# Designing a minibinder for the bacterial UPF0225 protein HHL28_13285

Target sequence: MDTCPCGSGRAYAQCCEPYLAGAAVPPTPEALMRSRYSAFAVNNIDYLEQTLLPETRADFNKAEVDQWSKEATWTGLDVRATEGGGEDDTEGWVEFVAKFRMQGKDLVHHETSRFQKAEGRWWYVDGIMGQRPRRVEKVGRNDPCPCGSGKKYKKCHGA

Starting binder: LRRFLRRLLRRLRKRYPDRLLLIFAIYKFLKKVANIDYEEHFEKMNEAHSDEEIVDVVEEIINQ

Modelled complex:
Amino acid sequence: MDTCPCGSGRAYAQCCEPYLAGAAVPPTPEALMRSRYSAFAVNNIDYLEQTLLPETRADFNKAEVDQWSKEATWTGLDVRATEGGGEDDTEGWVEFVAKFRMQGKDLVHHETSRFQKAEGRWWYVDGIMGQRPRRVEKVGRNDPCPCGSGKKYKKCHGA
Amino acid sequence: LRRFLRRLLRRLRKRYPDRLLLIFAIYKFLKKVANIDYEEHFEKMNEAHSDEEIVDVVEEIINQ
């Protein structure tokens, strides 16, 4: 009954609740992203505003976001991948699929969210739809794919 | 139409930095302006990566 909305499998009190309550700061972009999903699920719009990168929140329309949050029933979250966001990083990405029901329709939102570390904590910056385009790290088309598949880049992630 | 949509999108991005919330704002606009309930277009909107792609999808929906 008190399982965390973020889909981690942990109790809410042991997962996202401390972050939403301000008792702890999410240590990674994934933890921050899961806490923001939980905030949507419990209609905590203050938390959504407070976790935006400060320079992007000036015109945030809290009243309208509150309305939309109340109109949705949040039905699932699947974190697909993370990139960056480690202790030594200042940027990180989280790819996720959020499921919700709104106005009688089941909808799926697939996003890769970008996060930046500043002043000792992670902030939501923006997102792109779907999977983030892979950054090319000077891999030639005939070089082995860096994913470890054994295929040439052009026939794997370079296709 | 497109010039208006570009201005609207720039305003909405300031109010709704979250990608999902931006999409909700666009959907609300379309419902009010066109009185159209386009749930299948939600998926097309989710595939638009750039502002110009968003404008393309919105224009297509309005011109139906």

All structures and outcomes here are computed rather than measured, and each effect reflects how a structure prediction model rates the interface.

## Helices 2 and 3 and the loop before them

Step 1. Problem: The starting binder has no reliable modelled pose, so Leu20 in helix 2 and Phe42 in helix 3 have no known partners. What does Leu20Ile + Phe42Trp do?

Solution: Computed binding goes up sharply, making this the running best. Ile20 nestles against target Phe40, Trp74, Phe100 and His109. Trp42 lies on target Phe100 and Leu107 and hydrogen bonds to the Val108 backbone. Both plausibly suit this largely aromatic, nonpolar surface, but their effects cannot be separated.

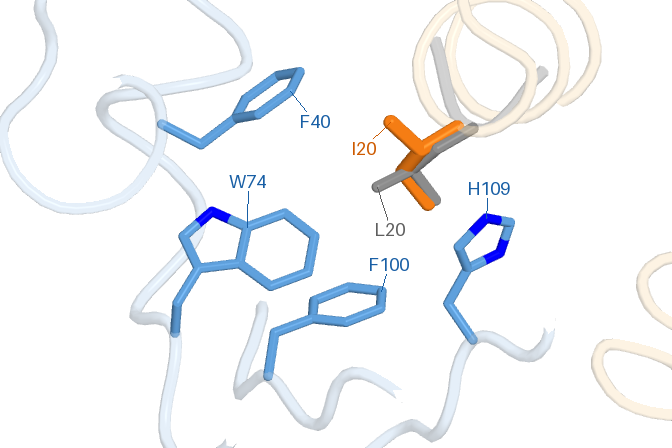
Leu20Ile, old side chain in gray and new in orange, with target Phe40, Trp74, Phe100 and His109 in blue. Only one of the repeated predictions is pictured each time, with dashes for its possible hydrogen bonds; some don't hold up in repeat predictions, and the text doesn't count them.

Step 2. Problem: Binder loop residue Asp18 forms a salt bridge with target Arg36 and touches Tyr124. Ile20 occupies the aromatic patch, and Tyr38 in helix 3 meets target Met102 and Gln103. How does Asp18Leu + Ile20Val + Tyr38Asp fare?

Solution: It ranks far worse, with no dependable pose. Valine may underfill the patch, though any of the swaps could be responsible.

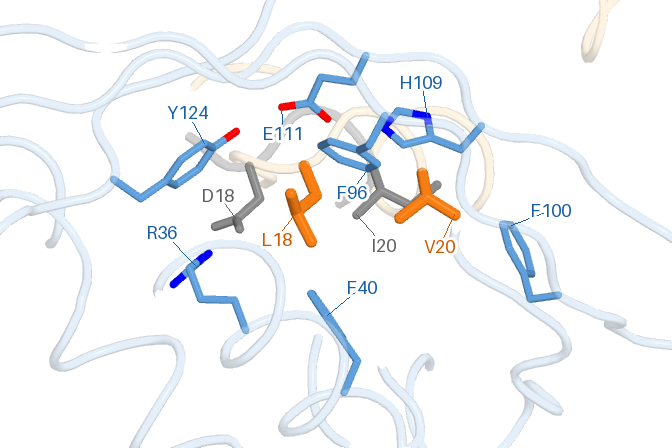
Ile20Val and Asp18Leu near target Arg36, Phe40, Phe100, His109 and Tyr124.

Step 3. Problem: In helix 2, Ala25 rests on target Trp68, while Lys31 has no consistent partner. What follows from Ala25Ser + Lys31Met?

Solution: Predicted binding is much weaker, and the model cannot place the binder with confidence. The earlier contacts offer no clear explanation.

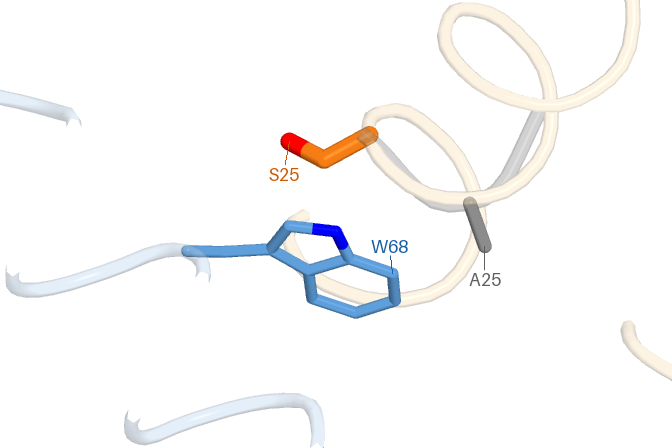
Ala25Ser beside target Trp68, with the variant overlaid on the earlier pose.

Step 4. Problem: Binder loop residue Tyr16 touches target Asn61, Val65 and Trp68 and hydrogen bonds to Glu64. Asp18 and Ile20 keep their partners from step 2. What about Tyr16Gln + Asp18Met + Ile20Leu?

Solution: The combination is predicted to be very harmful, leaving no trustworthy pose. Losing the tyrosine ring may matter, as may losing isoleucine's shape, since leucine is equally large but branches differently.

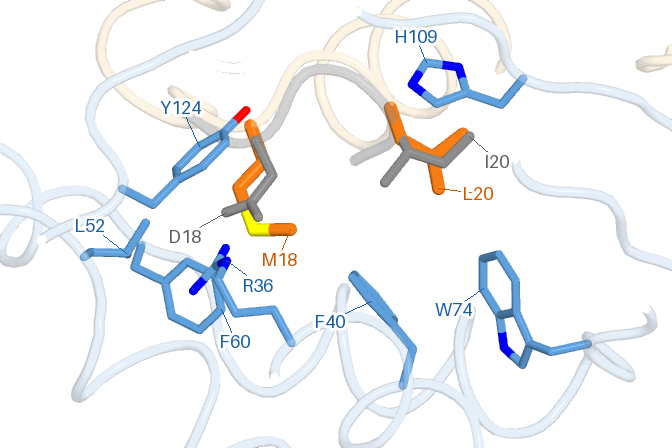
Ile20Leu and Asp18Met near target Arg36, Phe40, Trp74, His109 and Tyr124.

Step 5. Problem: Asp18 pairs with target Arg36, Ala25 touches target Trp68, and Tyr27 in helix 2 makes no lasting contact. Where does Asp18Ser + Ala25Ser + Tyr27Leu rank?

Solution: It ranks better and becomes the running best. Ser18 keeps target Tyr124 without the salt bridge, Ser25 stays on Trp68, and Leu27 remains unpartnered. Binder Arg19 gains target Ile128 and Met129, while Ile20 and Phe24 leave target Phe100. No swap can claim the gain alone, but the salt bridge is evidently dispensable, and Ser25 is tolerated here despite step 3.

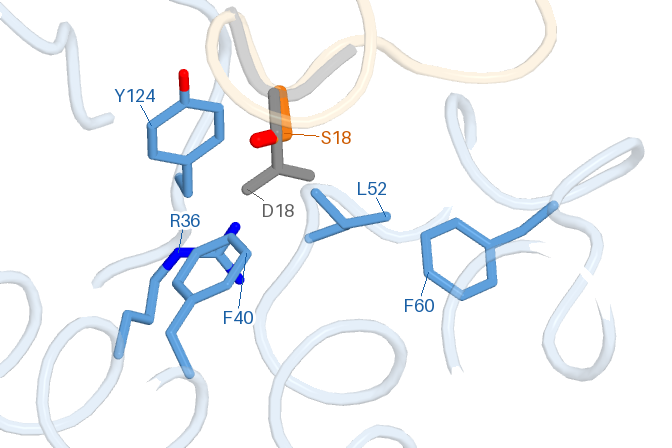
Asp18Ser with target Arg36, Phe40, Leu52, Phe60 and Tyr124.

## Polar and charged side chains around the interface

Step 6. Problem: Glu39 in helix 3 lies against target Gln103 and Lys105. What does removing its charge with Glu39Gln do?

Solution: Computed binding stays about the same, and the running best is unchanged. Gln39 keeps both neighbors and hydrogen bonds to target Gln103. The negative charge seems unnecessary, even beside a lysine.

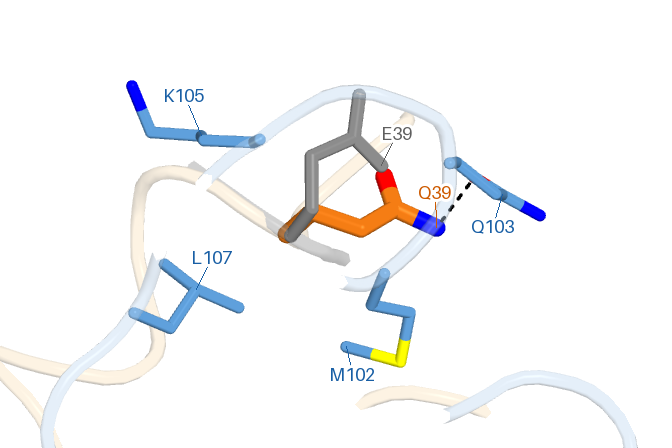
Glu39Gln with target Met102, Gln103, Lys105 and Leu107.

Step 7. Problem: Arg15 in helix 1 touches target Asp59. Lys28 in helix 2 lies on target Trp68 and forms a salt bridge with Glu71, and Glu47 in helix 3 touches target Met129. What comes of the charge reversals Arg15Glu + Lys28Glu + Glu47Arg?

Solution: Computed binding goes down steeply, and the pose becomes uncertain. Both new glutamates would face acidic target residues, so repulsion is a reasonable guess.

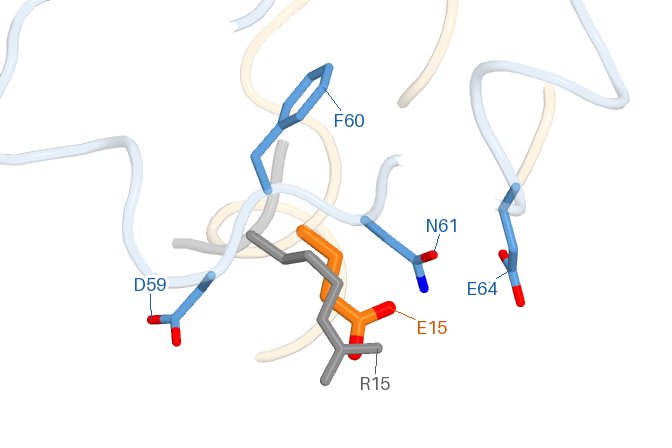
Arg15Glu with target Asp59, Phe60, Asn61 and Glu64.

Step 8. Problem: Glu43 in helix 3 touches target Leu107 and hydrogen bonds to the Val108 backbone. How does Glu43Arg compare?

Solution: Predicted binding is weaker, so the swap is dropped. Arg43 finds no stable partner. Glutamate can accept a hydrogen bond from a backbone NH and arginine cannot, which may be part of the cost.

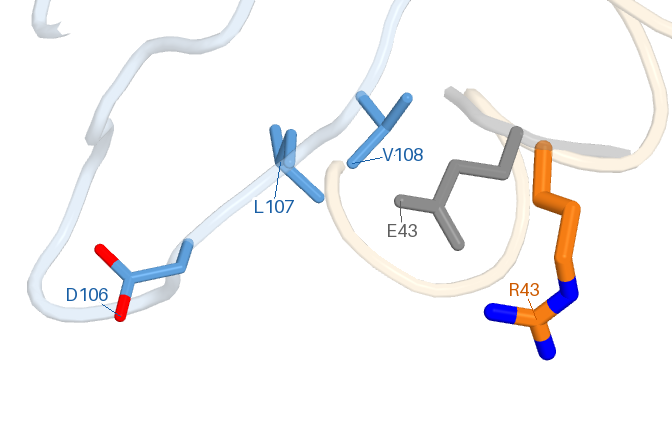
Glu43Arg beside target Asp106, Leu107 and Val108.

Step 9. Problem: Lys28 spans target Trp68 and Glu71. What is the effect of Lys28Ala?

Solution: This swap is predicted to be helpful and joins the running best. Ala28 still touches target Trp68, although the salt bridge disappears, as does binder Tyr38's hydrogen bond to target Glu71. Alanine may win by favoring the helix and fitting compactly against the ring; exposed salt bridges often contribute little.

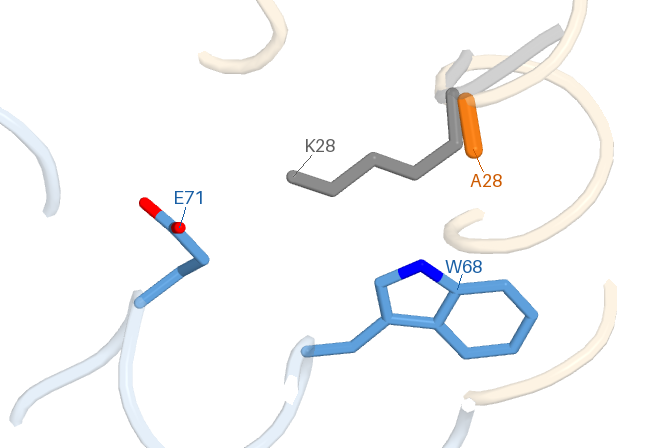
Lys28Ala with target Trp68 and Glu71.

Step 10. Problem: Tyr38 leans on target Met102, and Glu43 still holds target Leu107 and Val108. What happens with Tyr38Pro + Glu43Lys?

Solution: Computed binding goes up, and both swaps are carried forward. Pro38 only grazes target Met102, and Lys43 has no regular partner. Binder Trp42 trades target Met102 for packing on Leu107 and His109, while binder Glu40 reaches target Lys105. Helix 3 may be settling differently, perhaps aided by proline, enough to outweigh the lost Glu43 contacts. Neither swap is tested alone.

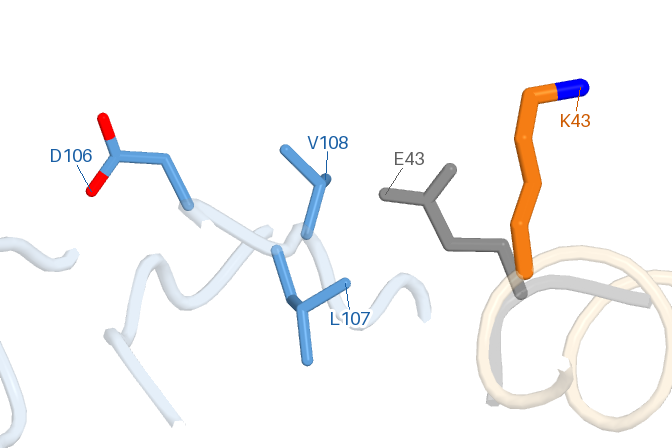
Glu43Lys beside target Asp106, Leu107 and Val108.

## Facing the target's strands

Step 11. Problem: In helix 2, Arg19 lies across target His109, Glu111, Gly127, Ile128 and Met129, its backbone hydrogen bonded to Tyr124. Ile23 brushes target His109, and Ala28 touches Trp68. How does Arg19Tyr + Ile23Met + Ala28Arg rank?

Solution: It ranks much worse. Tyr19 keeps the same partners, Met23 reaches target Met129, and Arg28 stays on Trp68. However, binder Tyr16 loses target Phe60 and Val65, and binder Leu21 also loses Phe60. The new side chains may shift the helix away from that patch.

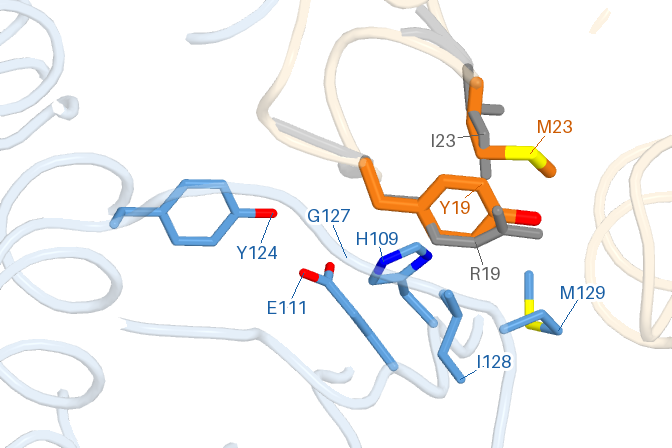
Arg19Tyr and Ile23Met with target His109, Glu111, Tyr124, Gly127, Ile128 and Met129.

Step 12. Problem: Arg19 lies across the same strands, Glu39 touches target Met102, Gln103 and Lys105, and Asn63 in helix 4 has no steady partner. What does Arg19Gln + Glu39Gln + Asn63Arg bring?

Solution: Predicted binding is stronger, giving a new running best. Gln19 covers less surface but adds a hydrogen bond to the target Gly127 backbone. Gln39 keeps its neighbors, Arg63 stays unpartnered, and binder Ile23 gains target Met129. Since Glu39Gln alone changed little earlier, Gln19 is a plausible but unproven source of the gain.

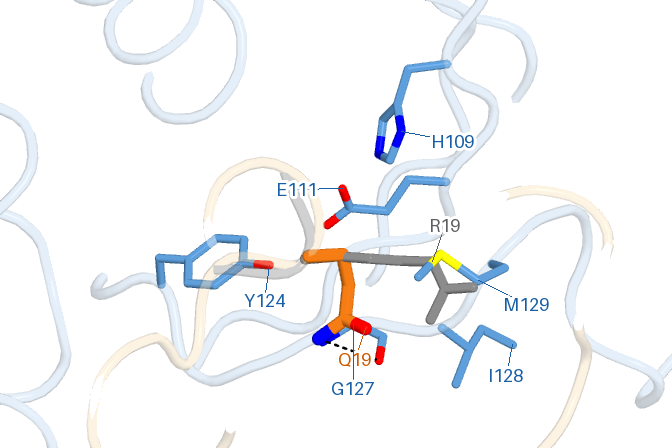
Arg19Gln with target His109, Glu111, Tyr124, Gly127, Ile128 and Met129.

Step 13. Problem: Gln19 hydrogen bonds to target Gly127, and Phe24 in helix 2 touches target Trp68 and Met102. Asn46 in helix 3 meets target His109 and hydrogen bonds to the His110 backbone. What about Gln19Asn + Phe24Met + Asn46Lys?

Solution: Computed binding goes down heavily, and no convincing pose remains. Asn19 may be too short, Met24 lacks a ring, and Lys46 lacks an amide. Any could contribute.

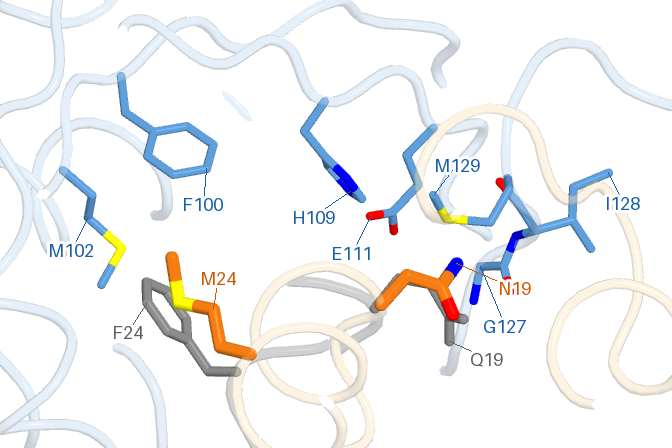
Gln19Asn and Phe24Met near target Phe100, Met102, His109, Glu111 and Gly127.

Step 14. Problem: Pro38 makes only glancing contact with target Met102. How does Pro38Phe fare?

Solution: It is predicted to be strongly harmful. Phe38 does pack against target Met102, but binder Gln39 loses that contact while gaining a hydrogen bond to Gln103. Binder Arg15 and Gln19 lose their hydrogen bonds to the target Asp59 and Gly127 backbones. The ring may displace the binder, or proline may be needed to shape helix 3.

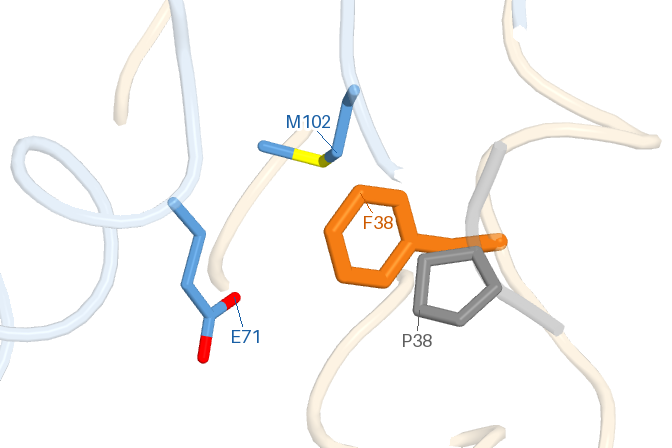
Pro38Phe with target Glu71 and Met102.

Step 15. Problem: Ala28 rests on target Trp68, Asn46 holds target His109 and His110, and binder loop residue His49 skims target Met129. What results from Ala28Gly + Asn46Tyr + His49Leu?

Solution: The variant ranks far worse and cannot be placed reliably. Glycine may loosen helix 2, and tyrosine may be unable to reproduce asparagine's hydrogen bond.

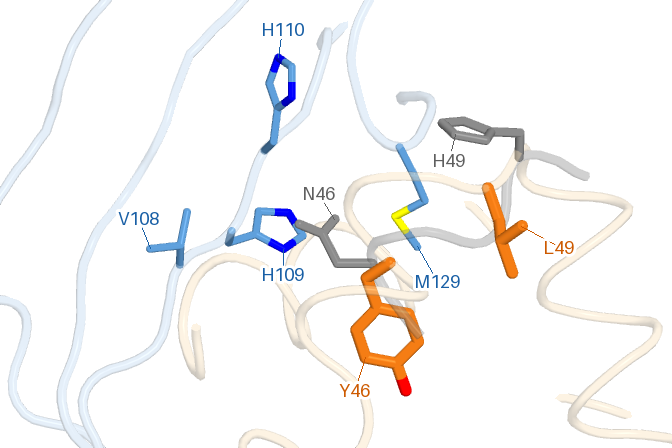
Asn46Tyr and His49Leu overlaid on the earlier pose, near target Val108, His109, His110 and Met129.

## The binder's first loop and the aromatic surface

Step 16. Problem: Ser18 touches target Tyr124, and Ala28 touches target Trp68. What does Ser18Pro + Ala28Leu do?

Solution: Predicted binding is far weaker. Pro18 adds target Leu52 and Leu28 keeps Trp68, but binder Trp42 loses target His109, and Arg15 loses its hydrogen bond to target Asp59. A stiffer loop or extra bulk at position 28 could be shifting the binder.

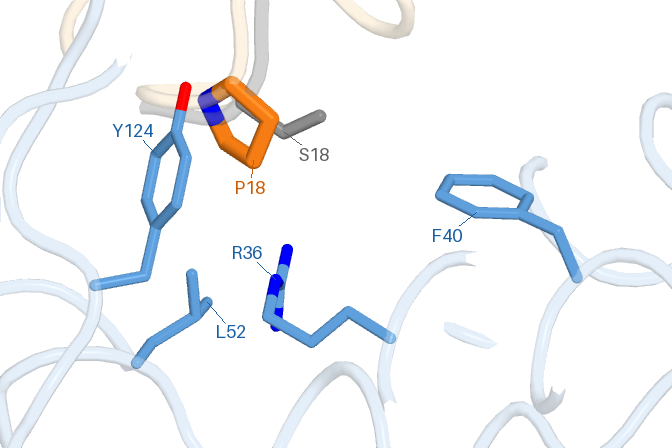
Ser18Pro with target Arg36, Phe40, Leu52 and Tyr124.

Step 17. Problem: Tyr16 contacts target Phe60, Glu64, Val65 and Trp68. Ile20 meets target Phe40, Trp74 and His109, and Ala28 meets Trp68. How does Tyr16Gly + Ile20Thr + Ala28Gly compare?

Solution: Computed binding goes down sharply, with no credible pose. Each swap removes nonpolar surface, so too little probably remains against the target's rings.

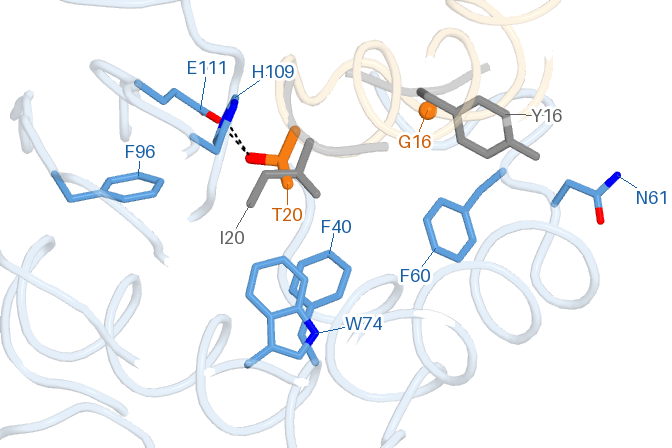
Ile20Thr and Tyr16Gly near target Phe40, Phe60, Asn61, Trp74 and His109.

Step 18. Problem: Binder loop residue Pro17 lightly brushes target Leu52, Thr56 and Tyr124 through Gly127. Phe24 lies against target Trp68 and Met102. What follows from Pro17Asn + Phe24Val?

Solution: The pair is predicted to be very harmful, and the pose is no longer well defined. Proline may hold the loop in shape, and valine may be too short to replace the ring.

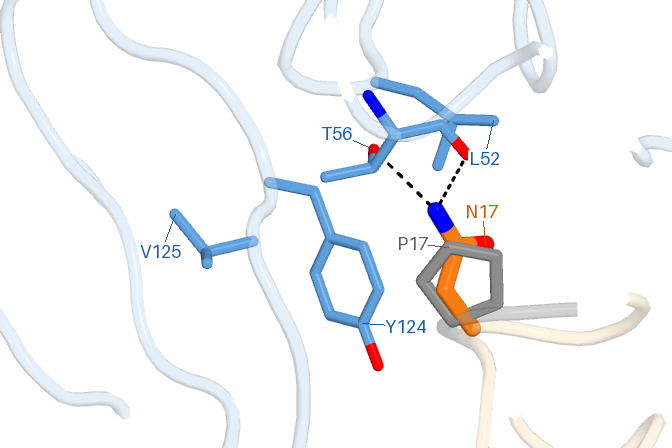
Pro17Asn with target Leu52, Thr56, Tyr124 and Val125.

Step 19. Problem: Tyr16, Ile20 and Phe24 all lie against target aromatics, and Tyr16 also hydrogen bonds to target Glu64. Where does Tyr16Trp + Ile20Phe + Phe24Trp rank?

Solution: It ranks much worse, although each larger residue touches more of the target. Trp16 adds Asn61, Phe20 adds Phe100 and a backbone hydrogen bond to Glu111, and Trp24 adds Ala72. However, the hydrogen bonds to target Glu64 and Asp59 vanish, as does binder Trp42's packing on target His109. The larger rings may overfill the interface.

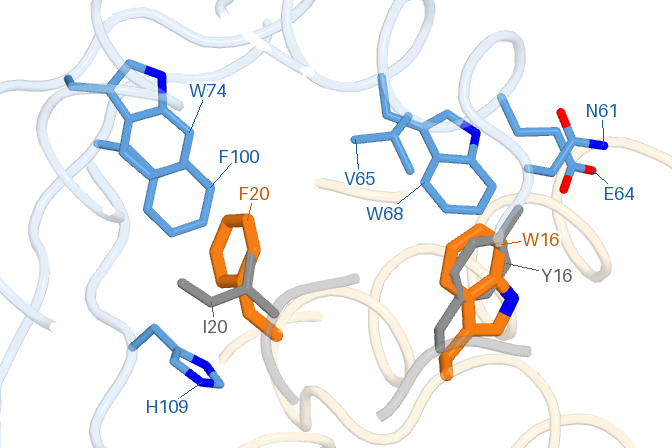
Tyr16Trp and Ile20Phe near target Glu64, Val65, Trp68, Trp74, Phe100 and His109.

## What the target wants from a binder

The overall best is the step 12 design, which carries the swaps from steps 1, 5, 9, 10 and 12. It ranks far better than the start and has a confidently predicted interface.

Final binder: LRRFLRRLLRRLRKRYPSQILLIFSILAFLKKVANIDPQEHWKKMNEAHSDEEIVDVVEEIIRQ

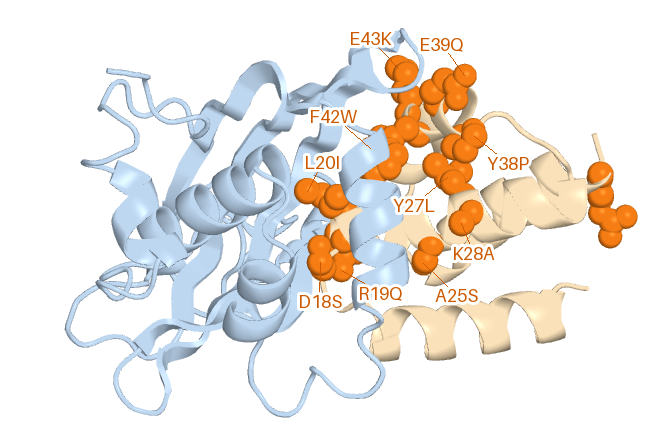
The final complex, with the target in pale blue, the binder in pale orange and side chains changed from the start as orange spheres.

The predictions favor a closely fitted nonpolar center. Binder Ile20 meets target Phe40, Trp74 and His109, while Leu21 meets Phe40, Phe60 and Val65. Binder Tyr16 and Phe24 set rings against target Trp68, and Trp42 covers target Phe100, Leu107 and His109. Variants with smaller or larger residues at binder positions 16, 20 and 24 all rank worse, though always with several swaps at once.

Around that center, the predictions favor polar side chains that reach the target's backbone: Arg15 to Asp59, Gln19 to Gly127 and Asn46 to His110. They also favor compact binder residues, with serine at 18, alanine at 28 and proline at 38. Position 39 accepts glutamate or glutamine.

The clearest swaps to avoid, each tested alone, are Glu43Arg and Pro38Phe. Acids facing target Asp59 or Glu71 and glycine at binder position 28 also look unfavorable, on less direct evidence. Salt bridges to target Arg36 and Glu71 appear dispensable, and added bulk tends to rank worse when established contacts elsewhere are lost.